The target is a RiboL-PSP-HEPN domain-containing protein from Flavobacteriales, and the sequence here may be only one domain of it.

Target sequence: MHSFSELILRSSAFLQNTLEEIENKILKELETSGATNHVKNLQMINLQKTFFFIGVFSYYEALLQERLECKNGFEETKNILKENNENELLENFIELQLIVNVLKHGKGRSYDQLFEKSDRKINIKIKAIDEAFFDEGNIDEISSLIEVNNEFIEQSIKIINDVSFKIQKYRSDIFI

The binder is a nanobody, a single antibody domain, with residues numbered straight along the chain.

Starting binder sequence: EVQLVESGGGLVQAGGSLRLSCVASGIDVSKSLLAWYRQPPGNERDWVATIFRSISIYADSVKGRFTVSRDNAKNTLYLQMNSLEPEDTATYYCWDDSSGIWGQGTLVTVSS

The predicted pose of the binder on its target:
């Protein structure tokens, strides 16, 4: 029997290793050629990491909602963590939710909350609105206000695993 | 061909510490999803810990006591076991996800 965390860790390992091999090949070719196609392929790699994370987090929300038999999987999860004084984990989980909202919707309330937060726990590269406009011609700027890199994906999986562990501790009747 | 060789097992008193090693060949541990499992006498093989790049996850029974790590230069996976209990008595195996290959195991006996 495989937990959600185990499955997404395996999926992440496949994704990260595959994309790294492709990226290294492209970077080596760029040393001898300035072809625009190579730069577009690097942007594609970053986009795949973004799609992976959004998909994982969205699927996790649905799984929590199903297993907790509730109206909103993430809200019930946050309530459980709060009620059991899991404050640090709760803060990390809320930051993940804000990051997903920015990746999906761009600027707005979630972006303002993340950008203005002085004590962010999750290591992310977040861009100012005017910074993104200054790099308008840069293909690396196509994605979003947040860069999804391997370190962020790894931190996200750890947070999801820790959340699942605590939920199962406090709701021993479910498996996630 | 992938090979995994565990070492470092032995007899230790409760409360003691032990560090297991798993030397790998045929894979690059820096890029591999690797795990430790253990098989208590007369029981099924149980998951202990998994490591991939910068993330490590642990079974509930060992969280806070065991630490998985690796030395990329030596292509070696480690399991540091602290505050050992008699219930930790088992044969410990390392495992590589991509190949499905197990090591031969190293026996850890924790006496009371």
């Amino acid at each position: 029997m495989h937990s959600f965390s185990e499955l997404i860790l395996r999926s992440s390992a496949f994704l990260q290793n595959t994309l790294e091999e492709i990226e290294n090949k492209i970077l080596k070719e760029l040393e001898t050629s300035g072809a625009t196609n190579h730069v577009k392929n690097l942007q594609m790699i970053n986009l795949q990491k973004t799609f992976f994370f959004i998909g994982v987090f969205s699927y996790y929300e649905a799984l929590l909602q199903e297993r907790l038999e509730c109206k909103n999987g993430f809200e019930e999860t946050k309530n459980i963590l709060k009620e059991n004084n899991e404050n640090e984990l709760l803060e990390n989980f809320i930051e993940l939710q804000l990051i997903v909202n920015v990746l999906k919707h761009g600027k707005g309330r979630s972006y303002d909350q993340l950008f203005e937060k002085s004590d962010r726990k999750i290591n992310i590269k977040i861009k100012a609105i005017d910074e993104a406009f200054f790099d308008e011609g840069n293909i690396d700027e196509i994605s979003s206000l947040i860069e999804v890199n391997n370190e962020f994906i790894e931190q996200s999986i750890k947070i999801i695993n820790d959340v699942s562990f605590k939920i199962q501790k406090y709701r021993s009747d479910i498996f996630i | 061909e992938v090979q995994l060789v565990e070492s470092g097992g032995g007899l230790v008193q409760a409360g003691g510490s032990l560090r297991l090693s798993c030397v790998a060949s045929g894979i690059d541990v820096s890029k591999s999803l690797l795990a430790w499992y253990r098989q208590p006498p007369g029981n099924e093989r149980d998951w202990v810990a998994t490591i991939f790049r910068s993330i490590s996850i642990y079974a509930d029974s060992v969280k806070g006591r065991f630490t998985v790590s690796r030395d990329n230069a030596k292509n070696t996976l480690y399991l540091q076991m602290n505050s050992l209990e008699p219930e930790d008595t088992a044969t410990y195996y390392c495992w590589d996800d991509s190949s499905g290959i197990w090591g031969q195991g190293t026996l850890v006996t924790v006496s009371s």

The site is mostly helical. One side is the target's N-terminal stretch, including Leu9, Arg10, Ala13, Asn17 and Glu20; the other runs from about Glu151 to Gln168. It mixes greasy patches with charged residues. In the starting design, binder residues Leu33, Phe52, Ile55 and Ile57 all lie against target Leu9, while Arg53, Lys63 and Asp97 form salt bridges with target Glu20, Asp162 and Arg10. Both the structures and the outcomes below are computed, not measured in a laboratory, so whether any of these designs really binds is unknown. Each variant is compared with the best design so far, which at first is the starting design.

The first variant has arginine in place of Ile55, in the second binding loop (CDR2). Its predicted affinity is flagged down, by a wide margin, so the starting design stays the best. Ile55 rests against target Leu9, Glu154 and Ile157; with arginine, the model finds no dependable placement, so there are no new contacts to read. A likely reason is that a long charged chain is a poor substitute for a greasy one beside Leu9 and Ile157, even with Glu154 nearby.

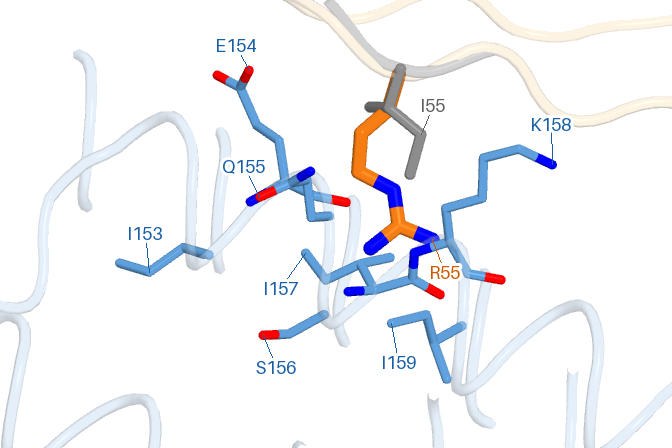
Arginine (orange) in place of Ile55 (gray), laid onto the earlier design's pose, near target residues Glu154, Ile157 and Lys158 (blue). Only one of the repeated predictions is pictured each time, with dashes for its possible hydrogen bonds; a bond that most other predictions lack is treated as absent in the text.

The next variant makes three changes in the same loop: tryptophan in place of Phe52, glycine in place of Arg53 and leucine in place of Ile55. Together they leave the binder's predicted hold on the target looser, and the starting design is kept. Phe52 covers target Leu9, Ala13 and Gln16, while Arg53 hydrogen-bonds to Asn17 and pairs with Glu20. Glycine has no side chain to do that work, which may contribute, but the three changes can't be separated and the new pose is uncertain.

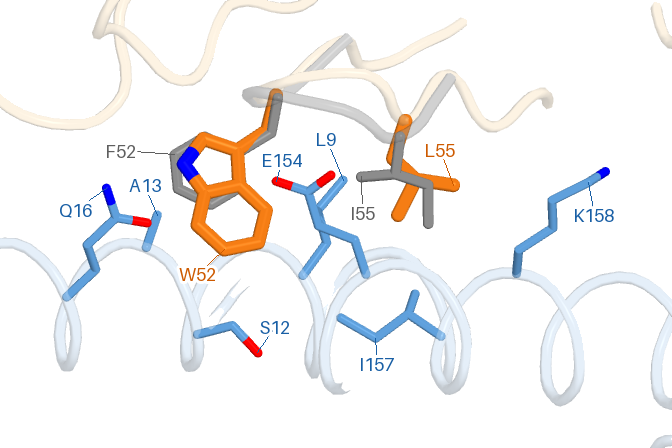
Tryptophan in place of Phe52 and leucine in place of Ile55, near target residues Leu9, Ala13, Gln16 and Glu154.

Another variant has tryptophan in place of Phe52, lysine in place of Arg53 and arginine in place of Ile55. The modelled interface is plausibly much less stable, so nothing is carried forward. Lysine keeps the positive charge of Arg53, yet the binder has no trustworthy pose. Arginine at position 55 again puts a charge where a greasy side chain sat, which probably hurts, though the shares of the other two changes are unknown.

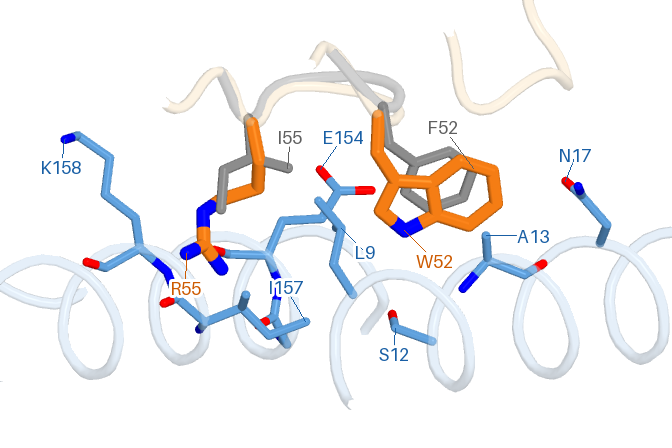
Tryptophan in place of Phe52 and arginine in place of Ile55, laid onto the earlier design's pose, near target residues Leu9, Ala13, Glu154 and Ile157.

Now arginine replaces Leu33 in the first binding loop (CDR1), isoleucine replaces Thr50 and tryptophan replaces Phe52. This binder is predicted to bind the target far less strongly, and the starting design remains the one to beat. Leu33 lies against target Leu9, Arg10 and Ala13, while Thr50 only grazes Leu9. Arginine at position 33 would bring a positive charge near the target's own Arg10, a plausible source of repulsion, but the three changes arrive together.

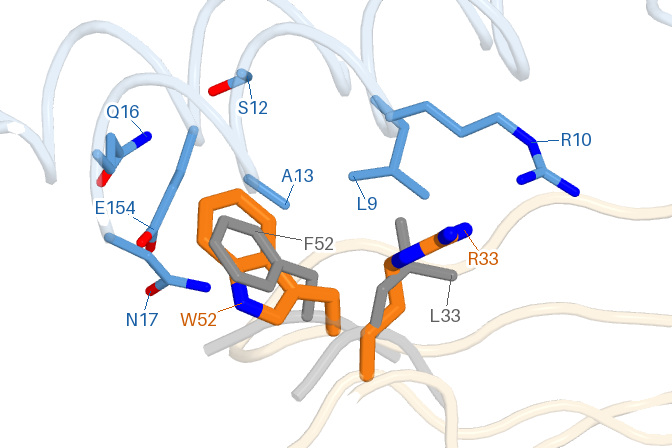
Arginine in place of Leu33 and tryptophan in place of Phe52, near target residues Leu9, Arg10, Ala13 and Gln16.

The following variant is a single change, tyrosine in place of Ser54. Its affinity is predicted to go down, and the best design so far is unchanged. Ser54 is small and hydrogen-bonds to target Glu154. Tyrosine also carries a hydroxyl group, so lost polarity is not an obvious explanation; its much greater bulk is the likelier one. The model doesn't settle on a pose that would show where the ring goes.

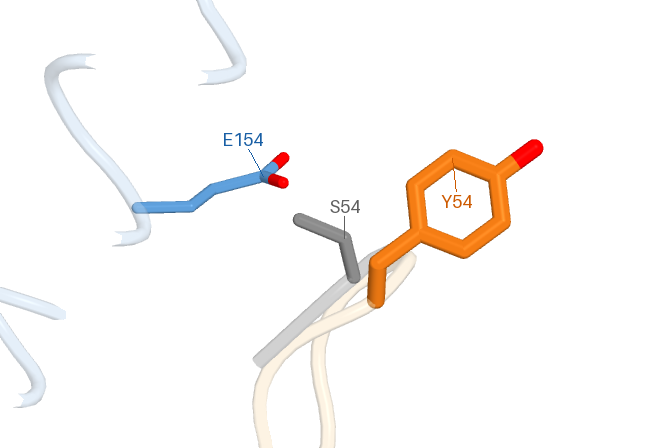
Tyrosine in place of Ser54, near target residue Glu154.

Glutamine in place of Arg53 comes next. It leaves the predicted hold on the target about as it was, and the starting design is retained. Glutamine still lies against target Glu154, but the hydrogen bond to Asn17 and the salt bridge with Glu20 are gone, as is the backbone hydrogen bond from binder Lys31 to Asn17. Binder Trp95 now touches Arg10. Perhaps that contact offsets some of the loss; at any rate, the polar contacts of Arg53 don't appear essential here.

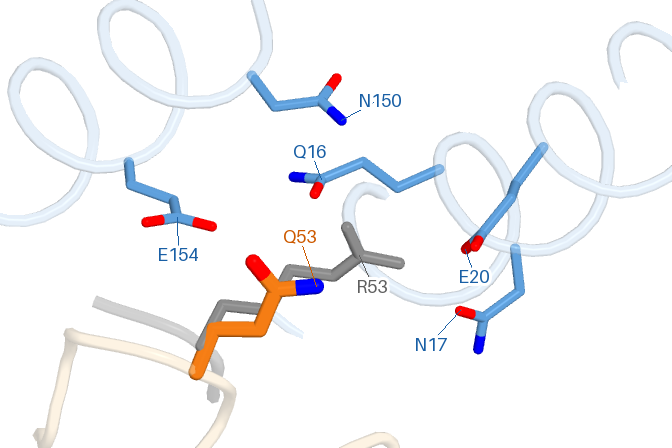
Glutamine in place of Arg53, near target residues Asn17, Glu20 and Glu154.

A further variant puts asparagine in place of Phe52, phenylalanine in place of Ile55 and lysine in place of Ile57. The predicted interface is plausibly far less stable, and the best design so far stays put. Phe52 and Ile57 both lie against target Leu9, and Ile57 also meets Asn161. Two greasy side chains become polar or charged, which probably weakens the cover over Leu9. No clear pose emerges, and the effect of phenylalanine at position 55 can't be isolated.

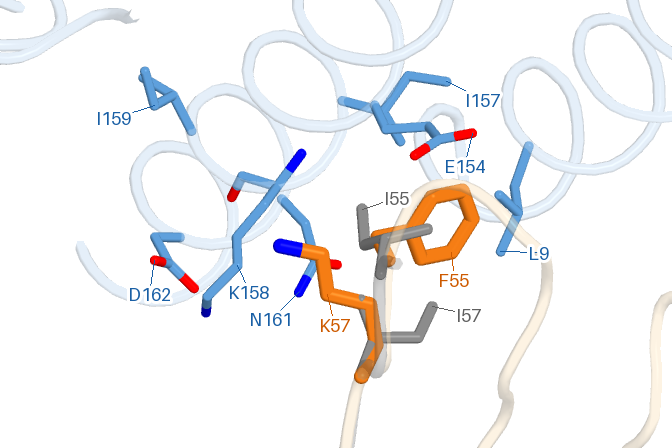
Phenylalanine in place of Ile55 and lysine in place of Ile57, laid onto the earlier design's pose, near target residues Leu9, Glu154, Ile157 and Asn161.

Next, asparagine replaces Leu33. The binder is predicted to bind the target more strongly, and this variant becomes the best design so far. The contacts alone don't explain why: Asn33 still touches target Leu9 but gives up Arg10 and Ala13, and binder Ile57 also loses its contact with Leu9. What the result does show is that a greasy side chain isn't required at position 33.

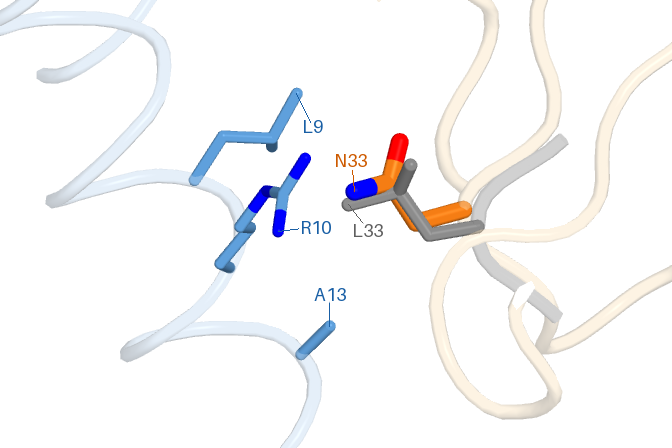
Asparagine in place of Leu33, near target residues Leu9, Arg10 and Ala13.

On that new background, one variant has arginine in place of Thr50, glutamate in place of Phe52 and serine in place of Ile57. The affinity prediction points sharply down, so the Asn33 design is kept. Thr50 and Ile57 now both touch target Met1, and Phe52 reaches Leu9, Ala13, Gln16 and Glu154. Glutamate would swap greasy cover for a negative charge near Glu154, a plausible problem, but the changes come as a set and the pose is unreliable.

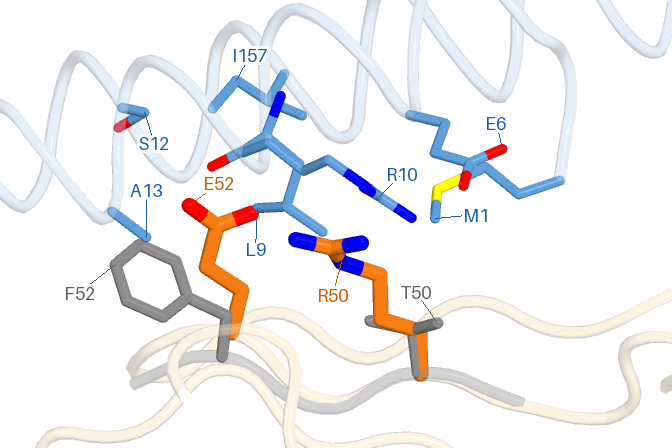
Arginine in place of Thr50 and glutamate in place of Phe52, laid onto the earlier design's pose, near target residues Met1, Leu9 and Ala13.

Another variant pairs valine in place of Ile55 with two changes in the third binding loop (CDR3), lysine in place of Ser98 and lysine in place of Gly100. It leaves the predicted hold on the target tighter, and all three changes are carried forward. Val55 keeps its contacts with target Glu154 and Lys158, loses Ile157 and gains Leu9. Binder Tyr37 now hydrogen-bonds to His2. Lys98 has no lasting contact, and Lys100 sits near Arg10, a like charge that should not help by itself. The contacts don't show which change matters.

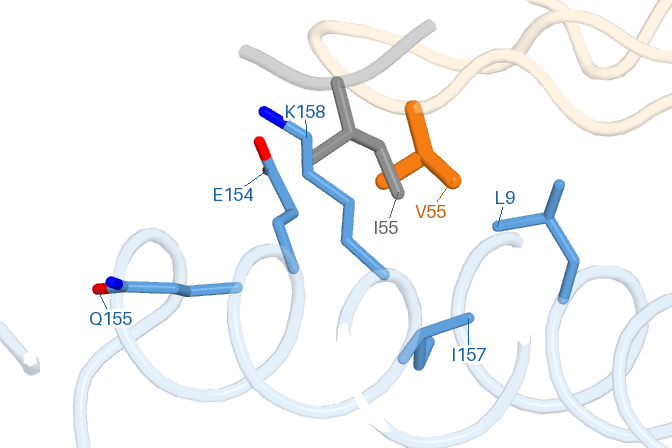
Valine in place of Ile55, near target residues Leu9, Glu154, Ile157 and Lys158.

Alanine in place of Ser32 is tried alone. The modelled interface is plausibly about as stable as before, and the best design so far is not replaced. Neither serine nor alanine has a lasting contact with the target. Removing one small hydroxyl group away from the interface would be expected to matter little.

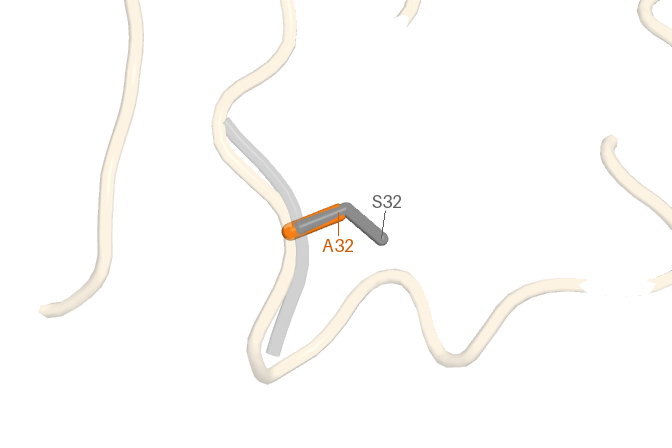
Alanine in place of Ser32, with no target residue close enough to be drawn.

Then phenylalanine replaces Ile57. The binder is predicted to bind far less strongly, so isoleucine stays. Ile57 touches target Ser5, Glu6, Leu9 and Asn161. Phenylalanine keeps Leu9 and Asn161 and adds Met1, Ile157 and Lys158, yet binder Tyr37 and Trp47 both lose His2. The larger ring may disturb its surroundings, but the side chain's own contacts don't account for so large a drop.

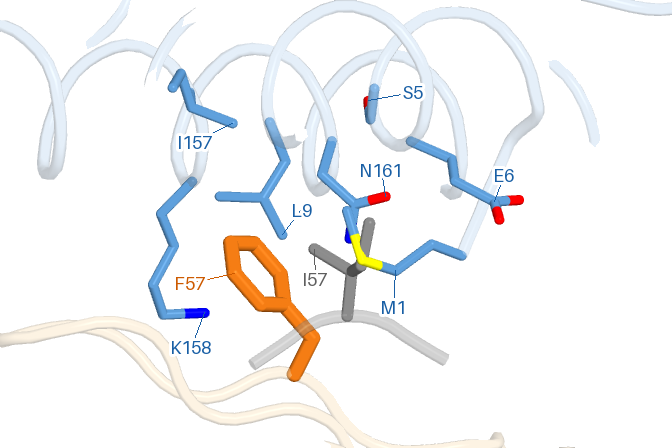
Phenylalanine in place of Ile57, near target residues Met1, Leu9, Ile157 and Asn161.

The next variant has leucine in place of Phe52. Its predicted affinity is flagged up, and it becomes the best design so far. Leu52 keeps target Leu9 and meets Glu154, giving up Ala13, Gln16 and Asn17. The whole binder shifts: Trp47 now reaches Leu9, Val55 reaches Gln155 and Ile57 reaches Ile157, while Lys31 loses its backbone hydrogen bond to Asn17. A smaller greasy side chain may let its neighbors settle closer to the target.

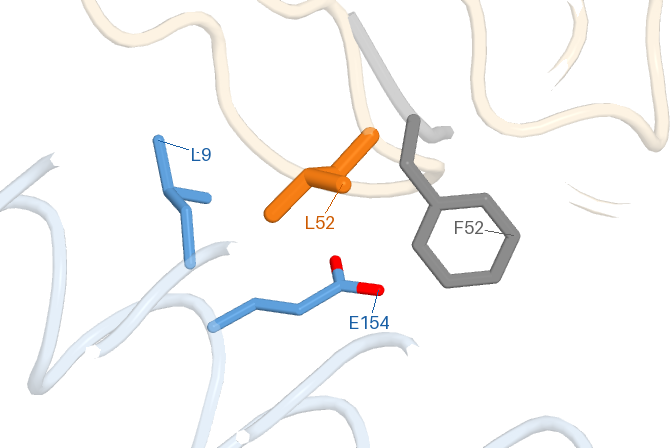
Leucine in place of Phe52, with the old binder laid onto the new pose, near target residues Leu9 and Glu154.

At the same position, isoleucine now takes the place of Leu52. This leaves the predicted hold on the target much looser, and leucine is kept. The two side chains are equally greasy and the same size, differing only in where they branch. Shape therefore seems to matter beside Leu9 and Glu154, though without a firm pose the misfit can't be seen.

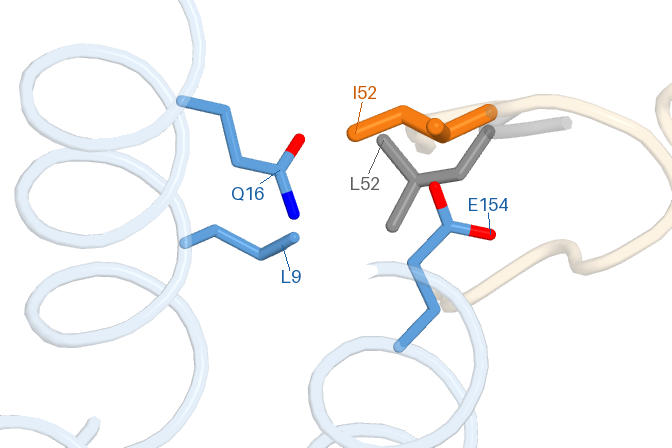
Isoleucine in place of Leu52, laid onto the earlier design's pose, near target residues Leu9, Gln16 and Glu154.

One more variant combines serine in place of Thr50, isoleucine in place of Arg53 and glutamate in place of Val55. The predicted interface is plausibly far less stable, and the best design so far stands. Thr50 lies against target Leu9, Arg53 hardly meets Glu154, and Val55 touches Glu154, Gln155 and Lys158. Glutamate brings a negative charge next to Glu154, a likely fault, but the other two changes may contribute, and the pose is again unresolved.

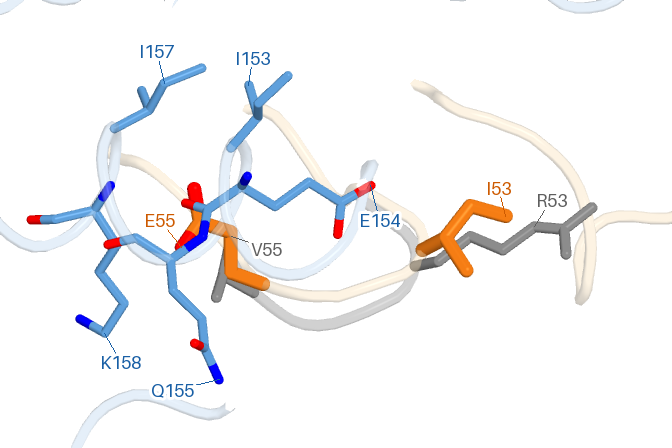
Isoleucine in place of Arg53 and glutamate in place of Val55, laid onto the earlier design's pose, near target residues Glu154, Gln155 and Lys158.

The overall best design therefore carries Asn33, Leu52, Val55, Lys98 and Lys100, and its predicted binding is far better than that of the starting design.

Final binder sequence: EVQLVESGGGLVQAGGSLRLSCVASGIDVSKSNLAWYRQPPGNERDWVATILRSVSIYADSVKGRFTVSRDNAKNTLYLQMNSLEPEDTATYYCWDDKSKIWGQGTLVTVSS

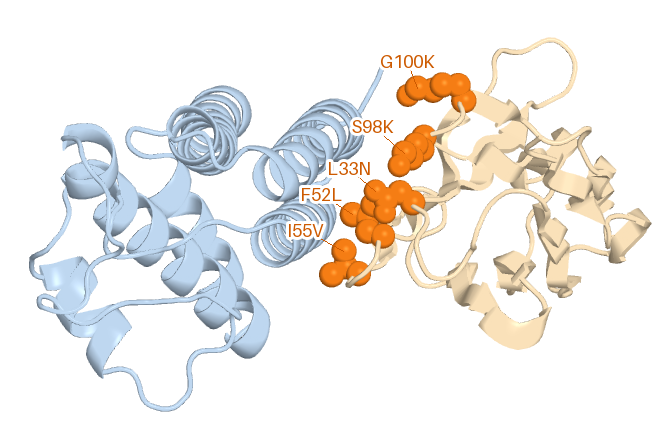
The whole final complex, with the target pale blue, the binder pale orange and the side chains that differ from the start as orange spheres.

What the predictions favor is a compact, greasy CDR2 set against target Leu9 and the helix around Glu154 to Asn161. Position 52 wants leucine: it improves on phenylalanine, while isoleucine does far worse, and tryptophan, asparagine and glutamate appear only in combinations that fail. Position 55 suits a modest greasy side chain. Arginine alone is strongly disfavored and glutamate fares badly in company, while valine's own benefit is unproven because it arrived with two lysines. Position 57 favors isoleucine, since phenylalanine alone costs a great deal. Position 54 should stay small and polar, as serine hydrogen-bonds to Glu154 and tyrosine is disfavored.

Elsewhere, asparagine is preferred to leucine at position 33, for reasons the contacts leave open. Position 53 tolerates glutamine, at least in the starting design. Thr50 lies against Leu9, but its replacements were tried only in groups. Around this core, the final model has Lys63 paired with Asp162, Asp60 against Phe165 and Asp97 hydrogen-bonded to Asn17; these are worth keeping, though none was tested by a change. The main things to avoid are charge at position 55, extra bulk at 54 or 57, and the assumption that one greasy side chain can stand in for another.